Reading an antibody interface on a sigma-70 region 4 protein

The starting design is an antibody Fv that sits across two stretches of its target, a Bacillota protein of the sigma-70 region 4 subfamily. All structures and binding effects described here are predictions, and none is a measurement.

Target: MTDDILYRRYLGGDEDSLSALMERHGDKLTLYLDGCLHDLHESEDLMIEVFAYLIAKQPRIRDGGFRAYLYRSARRPTASAPRCGNTTGRAAGLGSC

Starting design: VH: QVQLLESGAVLARPGTSVKISCKASGFDITKYVMHWVKQRPGQGLEWIGGNRPKTGQPMYDPKFQGRVTITADTSTSTVFMELSSLRSEDTAVYYCAREEDGTLAYWGQGTLVTVSS VL: DIQMTQSPSSLSASVGDRVTITCKASQDINDWLSWYQQKPEKAPKSLIYYTNKLQDGVPSRFSGSGSGTDYTLTISSLQPEDFATYYCLQLLSYPFTFGGGTKVEIK

Structure prediction before any mutation:
Amino acid sequence: MTDDILYRRYLGGDEDSLSALMERHGDKLTLYLDGCLHDLHESEDLMIEVFAYLIAKQPRIRDGGFRAYLYRSARRPTASAPRCGNTTGRAAGLGSC
Amino acid sequence: QVQLLESGAVLARPGTSVKISCKASGFDITKYVMHWVKQRPGQGLEWIGGNRPKTGQPMYDPKFQGRVTITADTSTSTVFMELSSLRSEDTAVYYCAREEDGTLAYWGQGTLVTVSS
Amino acid sequence: DIQMTQSPSSLSASVGDRVTITCKASQDINDWLSWYQQKPEKAPKSLIYYTNKLQDGVPSRFSGSGSGTDYTLTISSLQPEDFATYYCLQLLSYPFTFGGGTKVEIK
Repeated sequence: MTDDILYRRYLGGDEDSLSALMERHGDKLTLYLDGCLHDLHESEDLMIEVFAYLIAKQPRIRDGGFRAYLYRSARRPTASAPRCGNTTGRAAGLGSC
Repeated sequence: QVQLLESGAVLARPGTSVKISCKASGFDITKYVMHWVKQRPGQGLEWIGGNRPKTGQPMYDPKFQGRVTITADTSTSTVFMELSSLRSEDTAVYYCAREEDGTLAYWGQGTLVTVSS
Repeated sequence: DIQMTQSPSSLSASVGDRVTITCKASQDINDWLSWYQQKPEKAPKSLIYYTNKLQDGVPSRFSGSGSGTDYTLTISSLQPEDFATYYCLQLLSYPFTFGGGTKVEIK
């Protein structure tokens, strides 16, 4: 089942479909962020915050765009500290995409 | 097997309230967002709002905000729409619908609400 | 709010004709567009979701296309049972908004 189908099911009310997306992408996203932040704990927190944003805002994402949206959301700089990868500048807009 | 059965037609006076229901069968209502859609006689479809029964989260069109309340009772698999301060322009058929795959995939039969002077 | 402008408001066509109906959104809706058919005294029926995906049981003469702000429903060869009013709906953001409808009548 594709990411697009799972996410549309989540938007349509199926909470288990979001859990499936987090299971599929969570570790990979965390490892990607750890490559940037060099802090696994911070990377796990950021990954969790990205999925919490999906719960809070339920953004409609173009088909084929879920993975890119997820990674863009995780890399978005904070409002007060421009982020350039491997710094303490978490995405200021975490939960803002 | 999926069915949405709405409550019967209502005749109401202006200024009163109406509460109509949508009974779901053949599926678990807590896995779906449920919506209400209005259609005045001879006119088009208008989205009113919805409810995510798993969390209880409602959504409303601002045009109805403050007059409409959409709730769900998961124990009876039923979604409700209550509309208050009824006016003549509230005379319409009201449909419940289940969202799935980026569409309103299943619809109730509609409930006629008539507001008369 | 996203406004949906549907055209034409009505049309007359013969059996076998190719029919096109358009919806224009006031902003990019990222393909979050669905189409519905409604016959008199009946609930709407979902035809197409996410711009171009056919709902189960919908005949292949129905197709959807478009992107950005411009979306089209096409009936390749109109049949007698296709007499209905057709609506688009954007599902990009709340409030969800329908187009004004297109009544298709047989000439």

Numbering runs sequentially along each chain rather than following an antibody scheme. Binder residues carry VH or VL, and all others belong to the target.

VH mainly covers the end of a helix and the turn beyond it. VH Lys31 and VH Val33 make backbone hydrogen bonds with Asp14 and Gly12, while VH Arg52 pairs with Glu15. VL mainly faces the loop from Arg60 to Asp63, with VL Trp32 spanning both stretches. Each variant is compared with the parent, the best design so far.

1. This variant has lysine in place of VH Thr55, histidine in place of VH Glu99 and methionine in place of VL Leu91. The threonine grazes Glu15, the glutamate lies against Gly12 and forms a salt bridge with Arg60, and the leucine's backbone hydrogen-bonds to Arg60. The combination is predicted to impair binding, and its placement is uncertain. Losing the salt bridge may matter, but the three effects cannot be separated.

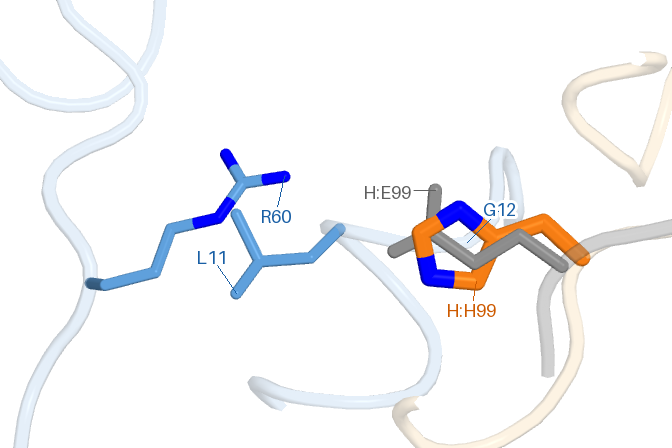
Histidine in place of VH Glu99 near Leu11, Gly12 and Arg60, with the old side chain gray, the new one orange and the target blue. Throughout, dashed lines are the polar contacts of just the one model drawn; only those that persist from model to model count as bonds in the text.

2. Tyrosine goes in place of VL Trp32, which rests against Arg8, Leu11, Arg60 and Ile61 and hydrogen-bonds to the Ile61 backbone. The modelled interface deteriorates sharply, and no reliable pose emerges. In this parent, the smaller ring may cover the patch less well.

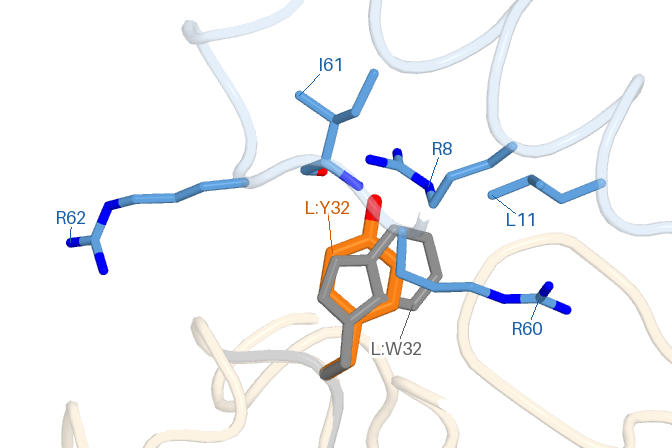
Tyrosine in place of VL Trp32, laid onto the parent's pose near Arg8, Leu11, Arg60 and Ile61.

3. The edit is valine in place of VH Pro53, a CDR-H2 residue with no consistent target contact. This is predicted to improve binding, and the variant becomes the parent. Valine makes no consistent contact either, so the contacts offer no explanation. Removing proline's backbone constraint might help the neighboring VH Arg52 settle.

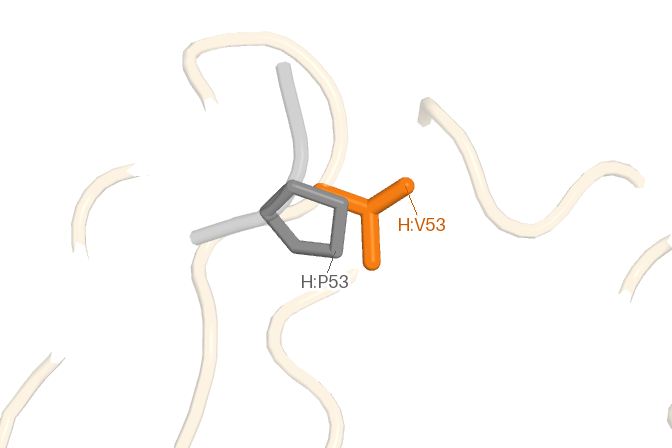
Valine in place of VH Pro53, with no target residue close enough to draw.

4. On this parent, tyrosine goes in place of VL Trp32, which still touches Arg8, Leu11, Arg60 and Ile61. By the model, the variant is far less likely to bind, and it has no dependable pose. VH Val53 evidently does not make up for the ring change.

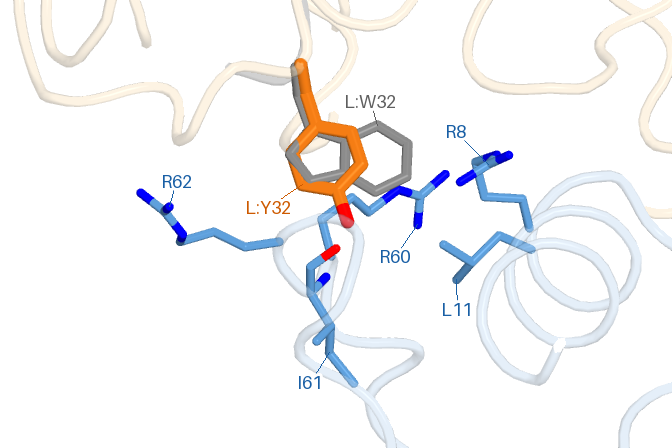
Tyrosine in place of VL Trp32, overlaid on the parent's pose beside Arg8, Leu11, Arg60 and Ile61.

5. Here we have lysine in place of VH Arg52 and glutamate in place of both VL Tyr50 and VL Tyr94. The arginine hydrogen-bonds to the backbones of Tyr10 and Leu11, lies against Tyr10 and Gly13, and pairs with Glu15. VL Tyr50 rests on Arg62 and Asp63, bonding to the latter's backbone, while VL Tyr94 brushes Arg60. The modelled interface deteriorates greatly, leaving no trustworthy pose. Lysine lacks arginine's spread of hydrogen-bond donors, and a glutamate near Asp63 could be repelled, though neither cause is isolated.

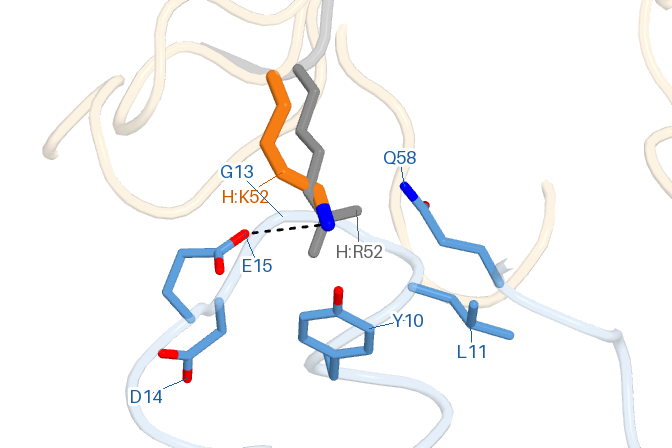
Lysine in place of VH Arg52 near Tyr10, Leu11, Gly13 and Glu15.

6. Leucine goes in place of VH Glu99, the residue that covers Gly12 and pairs with Arg60. The edit is predicted to impair binding. Leucine only skims Leu11, Gly12 and Arg60. VH Arg52 also loses its bond to Leu11, and VL Trp32 loses its hold on Ile61, suggesting that the glutamate helps seat both chains.

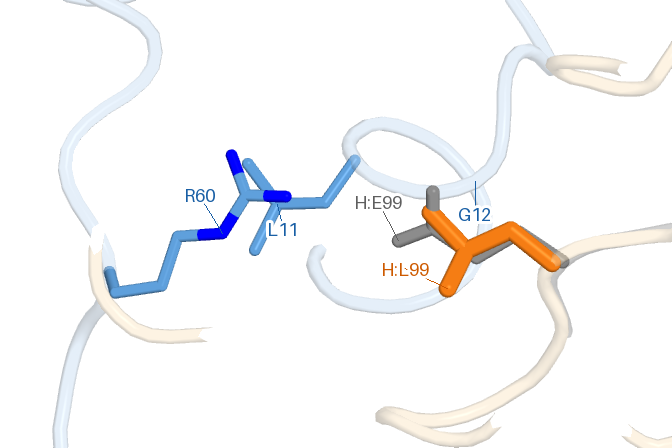
Leucine in place of VH Glu99 near Leu11, Gly12 and Arg60.

7. This variant has glutamate in place of VH Asp101, glutamine in place of VL Lys53 and tyrosine in place of VL Phe96. The aspartate and lysine form salt bridges with Arg8 and Asp63, respectively, and the phenylalanine grazes Arg60. Binding is far less likely, by the model, and the placement is unresolved. Lengthening one charged partner and neutralizing another may both contribute.

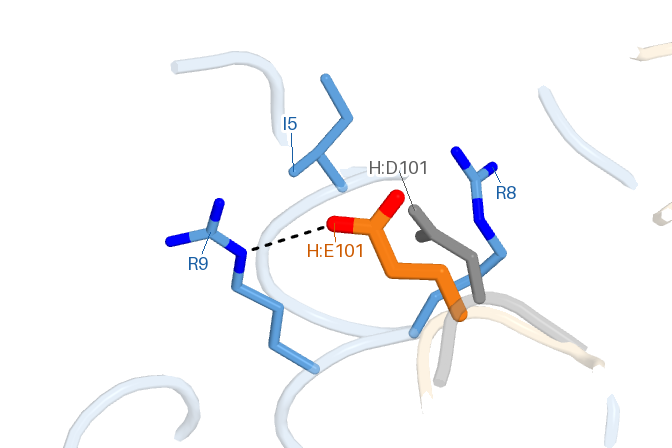
Glutamate in place of VH Asp101 near Ile5, Arg8 and Arg9.

8. The edit is arginine in place of VL Tyr50, which lies on Arg62 and Asp63 and bonds to the Asp63 backbone. It is predicted to impair binding severely, with no reliable pose. Although arginine could pair with Asp63, it brings positive charge near Arg62 and gives up a ring that probably suits this loop.

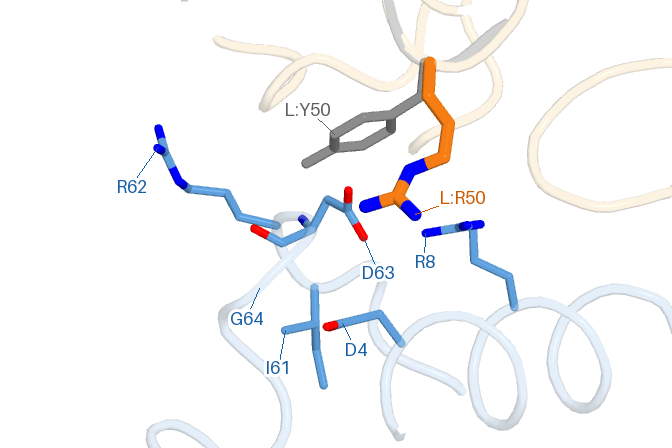
Arginine in place of VL Tyr50, laid onto the parent's pose near Arg8, Arg62 and Asp63.

9. Tyrosine goes in place of VH Thr55, which only brushes Glu15. The modelled interface deteriorates sharply, and the complex cannot be placed with confidence. So light a contact does not explain the loss, though a bulky ring may crowd the target or distort CDR-H2.

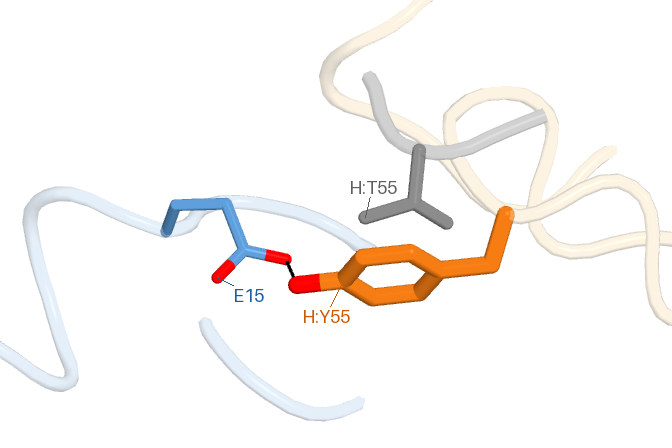
Tyrosine in place of VH Thr55 near Glu15.

10. Here we have histidine in place of VH Arg52, which engages Tyr10, Leu11, Gly13 and Glu15. By the model, this variant is much less likely to bind, and no dependable pose appears. Histidine is shorter and mostly uncharged, so it probably cannot reach the backbone carbonyls while also pairing with Glu15.

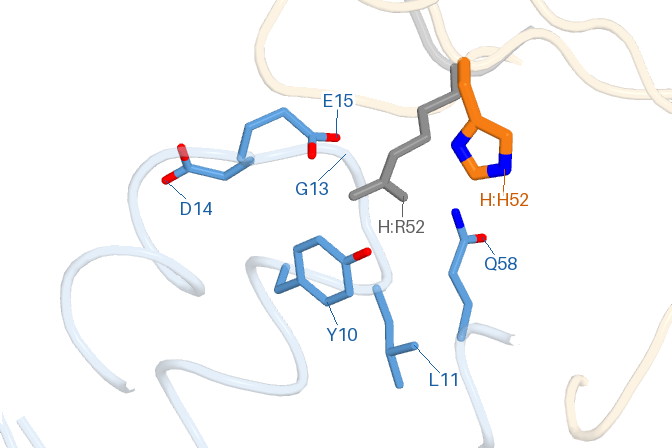
Histidine in place of VH Arg52, overlaid on the parent's pose near Tyr10, Leu11, Gly13 and Glu15.

11. The edit is phenylalanine in place of VL Trp32, the ring touching Arg8, Leu11, Arg60 and Ile61. A large loss of binding is predicted, and the pose is uncertain. Phenylalanine is smaller and has no side-chain donor for the Ile61 backbone, and either difference could matter.

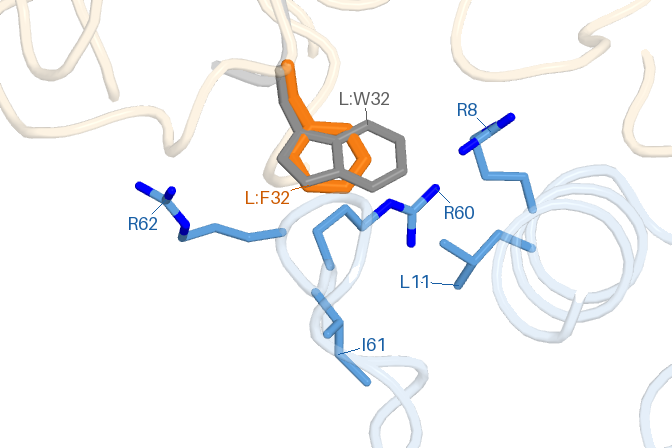
Phenylalanine in place of VL Trp32, laid onto the parent's pose near Arg8, Leu11, Arg60 and Ile61.

12. This variant has asparagine in place of VL Asp28, tyrosine in place of VL Trp32 and aspartate in place of VL Leu92. VL Asp28 has no consistent contact, the tryptophan spans Arg8, Leu11, Arg60 and Ile61, and the leucine grazes Arg60. The modelled interface improves, and all three edits carry forward. Tyrosine keeps the tryptophan's contacts, including the Ile61 hydrogen bond. VL Asn28 stays clear of the target, VL Asp92 only brushes Arg60, and VH Arg52 trades packing on Gly13 for Gln58. Since tyrosine alone fares poorly, it seems to depend on one or both companion edits. Negative charge near Arg60 may help, but the contacts do not settle this.

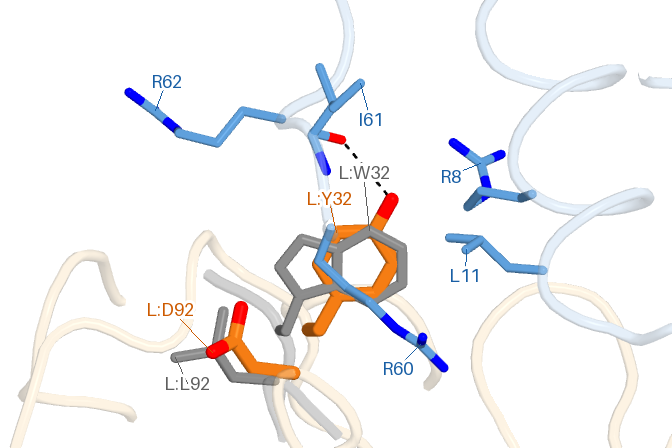
Tyrosine in place of VL Trp32 and aspartate in place of VL Leu92, near Arg8, Leu11, Arg60 and Ile61.

13. Serine goes in place of VH Glu99, the partner of Gly12 and Arg60. This is predicted to impair binding greatly, and no reliable pose remains. Like leucine and histidine, serine lacks the negative charge, and it is probably also too short to cover Gly12.

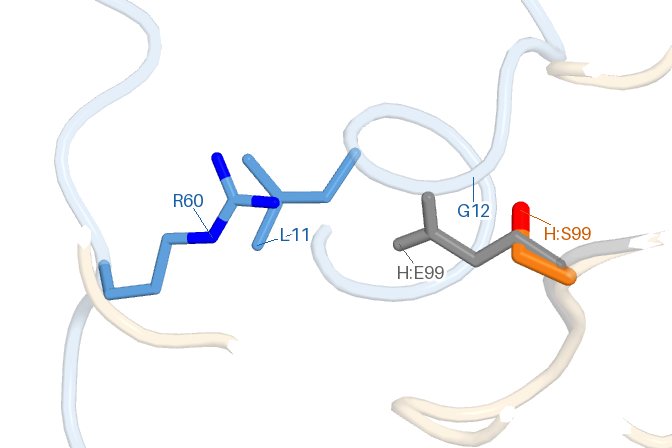
Serine in place of VH Glu99, overlaid on the parent's pose near Leu11, Gly12 and Arg60.

14. The edit is glutamine in place of VL Asn30, which rests against Arg62. Predicted binding is essentially unchanged, so the parent stays. Glutamine instead hydrogen-bonds to the Arg60 backbone, while VL Tyr32 loses contact with Arg8. The gain and losses may cancel.

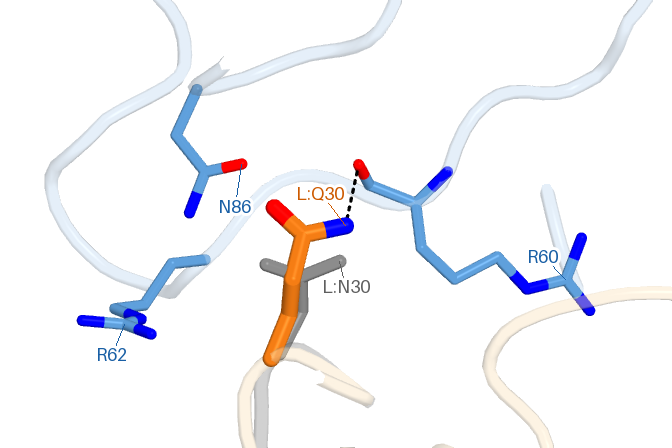
Glutamine in place of VL Asn30 near Arg60, Arg62 and Asn86.

15. Here we have alanine in place of VH Gly102, a CDR-H3 residue with no consistent target contact. By the model, the variant is more likely to bind, and it becomes the parent. Alanine lightly touches Arg8, and VH Arg52 returns from Gln58 to Gly13. With so little new contact, the benefit may come from stiffening the loop that carries VH Glu99 and VH Asp101.

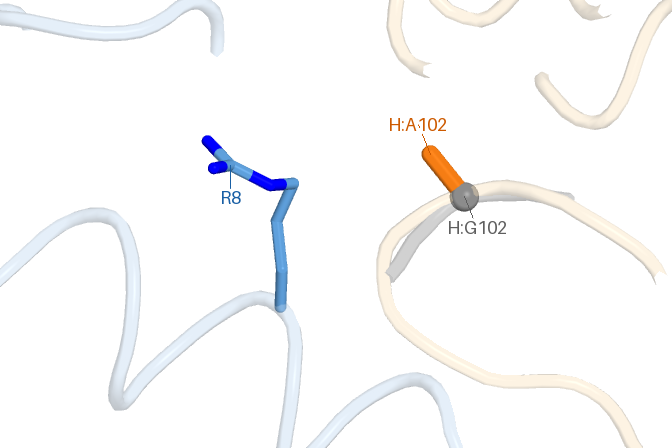
Alanine in place of VH Gly102 near Arg8.

16. This variant has tryptophan in place of VH Ala102, glutamine in place of VL Tyr32 and leucine in place of VL Tyr50. The alanine brushes Arg8, VL Tyr32 spans Arg8, Leu11, Arg60 and Ile61, and VL Tyr50 packs against and bonds to Asp63. The modelled interface deteriorates severely, with no trustworthy pose. Removing two rings and adding bulk near Arg8 are all plausible causes.

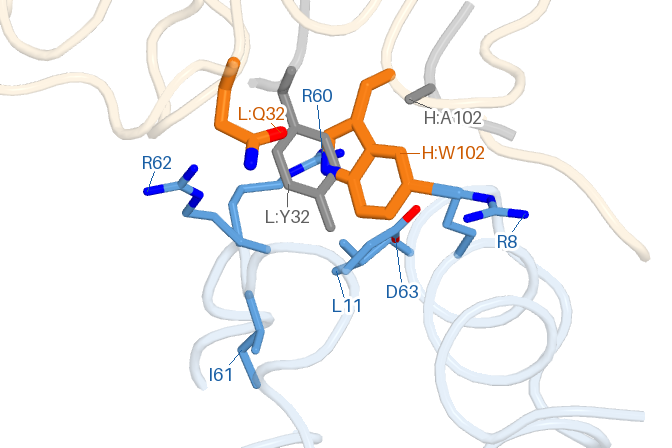
Glutamine in place of VL Tyr32 and tryptophan in place of VH Ala102, near Arg8, Leu11, Arg60 and Ile61.

17. Histidine goes in place of VL Leu91, whose backbone hydrogen-bonds to Arg60. The edit is predicted to impair binding. That bond survives, so the contacts leave the result unexplained. Leucine may fit the binder's own packing better.

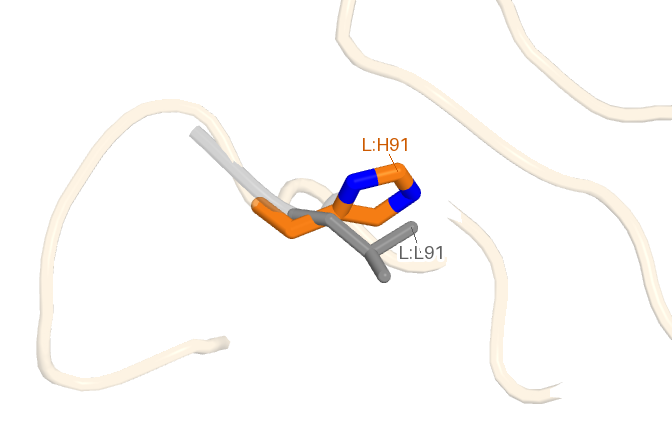
Histidine in place of VL Leu91, with no target residue close enough to draw.

The best design is variant 15, carrying VH Val53, VH Ala102, VL Asn28, VL Tyr32 and VL Asp92. It is predicted to bind far better than the starting design, and its interface is modelled with confidence.

Final design: VH: QVQLLESGAVLARPGTSVKISCKASGFDITKYVMHWVKQRPGQGLEWIGGNRVKTGQPMYDPKFQGRVTITADTSTSTVFMELSSLRSEDTAVYYCAREEDATLAYWGQGTLVTVSS VL: DIQMTQSPSSLSASVGDRVTITCKASQNINDYLSWYQQKPEKAPKSLIYYTNKLQDGVPSRFSGSGSGTDYTLTISSLQPEDFATYYCLQLDSYPFTFGGGTKVEIK

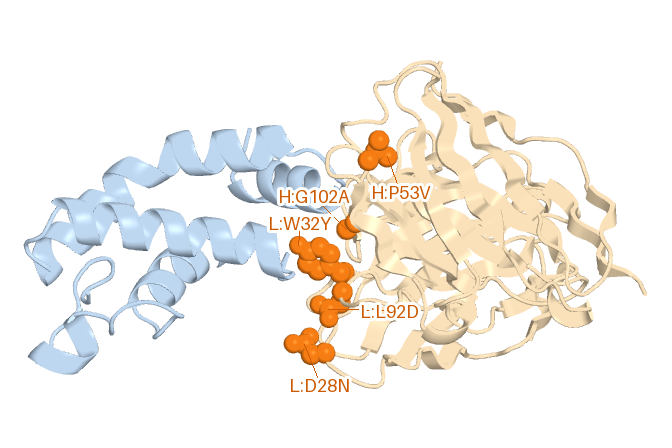
The whole final complex, with the target pale blue, the binder pale orange and the side chains that differ from the start as orange spheres.

For this target, the predictions favor arginine at VH 52, where it bonds to the Tyr10 and Leu11 backbones and pairs with Glu15. They favor glutamate at VH 99 against Gly12, although its salt bridge with Arg60 is absent from the final model. VH Asp101 pairs with Arg8, while VH 31, VH 33 and VL 91 supply backbone hydrogen bonds.

Across the Ile61 and Asp63 backbones, the predictions favor aromatic side chains that can hydrogen-bond. That means tyrosine at VL 50, and at VL 32 either tryptophan or tyrosine accompanied by VL Asn28 and VL Asp92. At the margins, they favor valine at VH 53, alanine at VH 102 and leucine at VL 91. They weigh against a bulky ring at VH 55, a charge at VL 50, an uncharged residue at VH 99 and a shorter side chain at VH 52.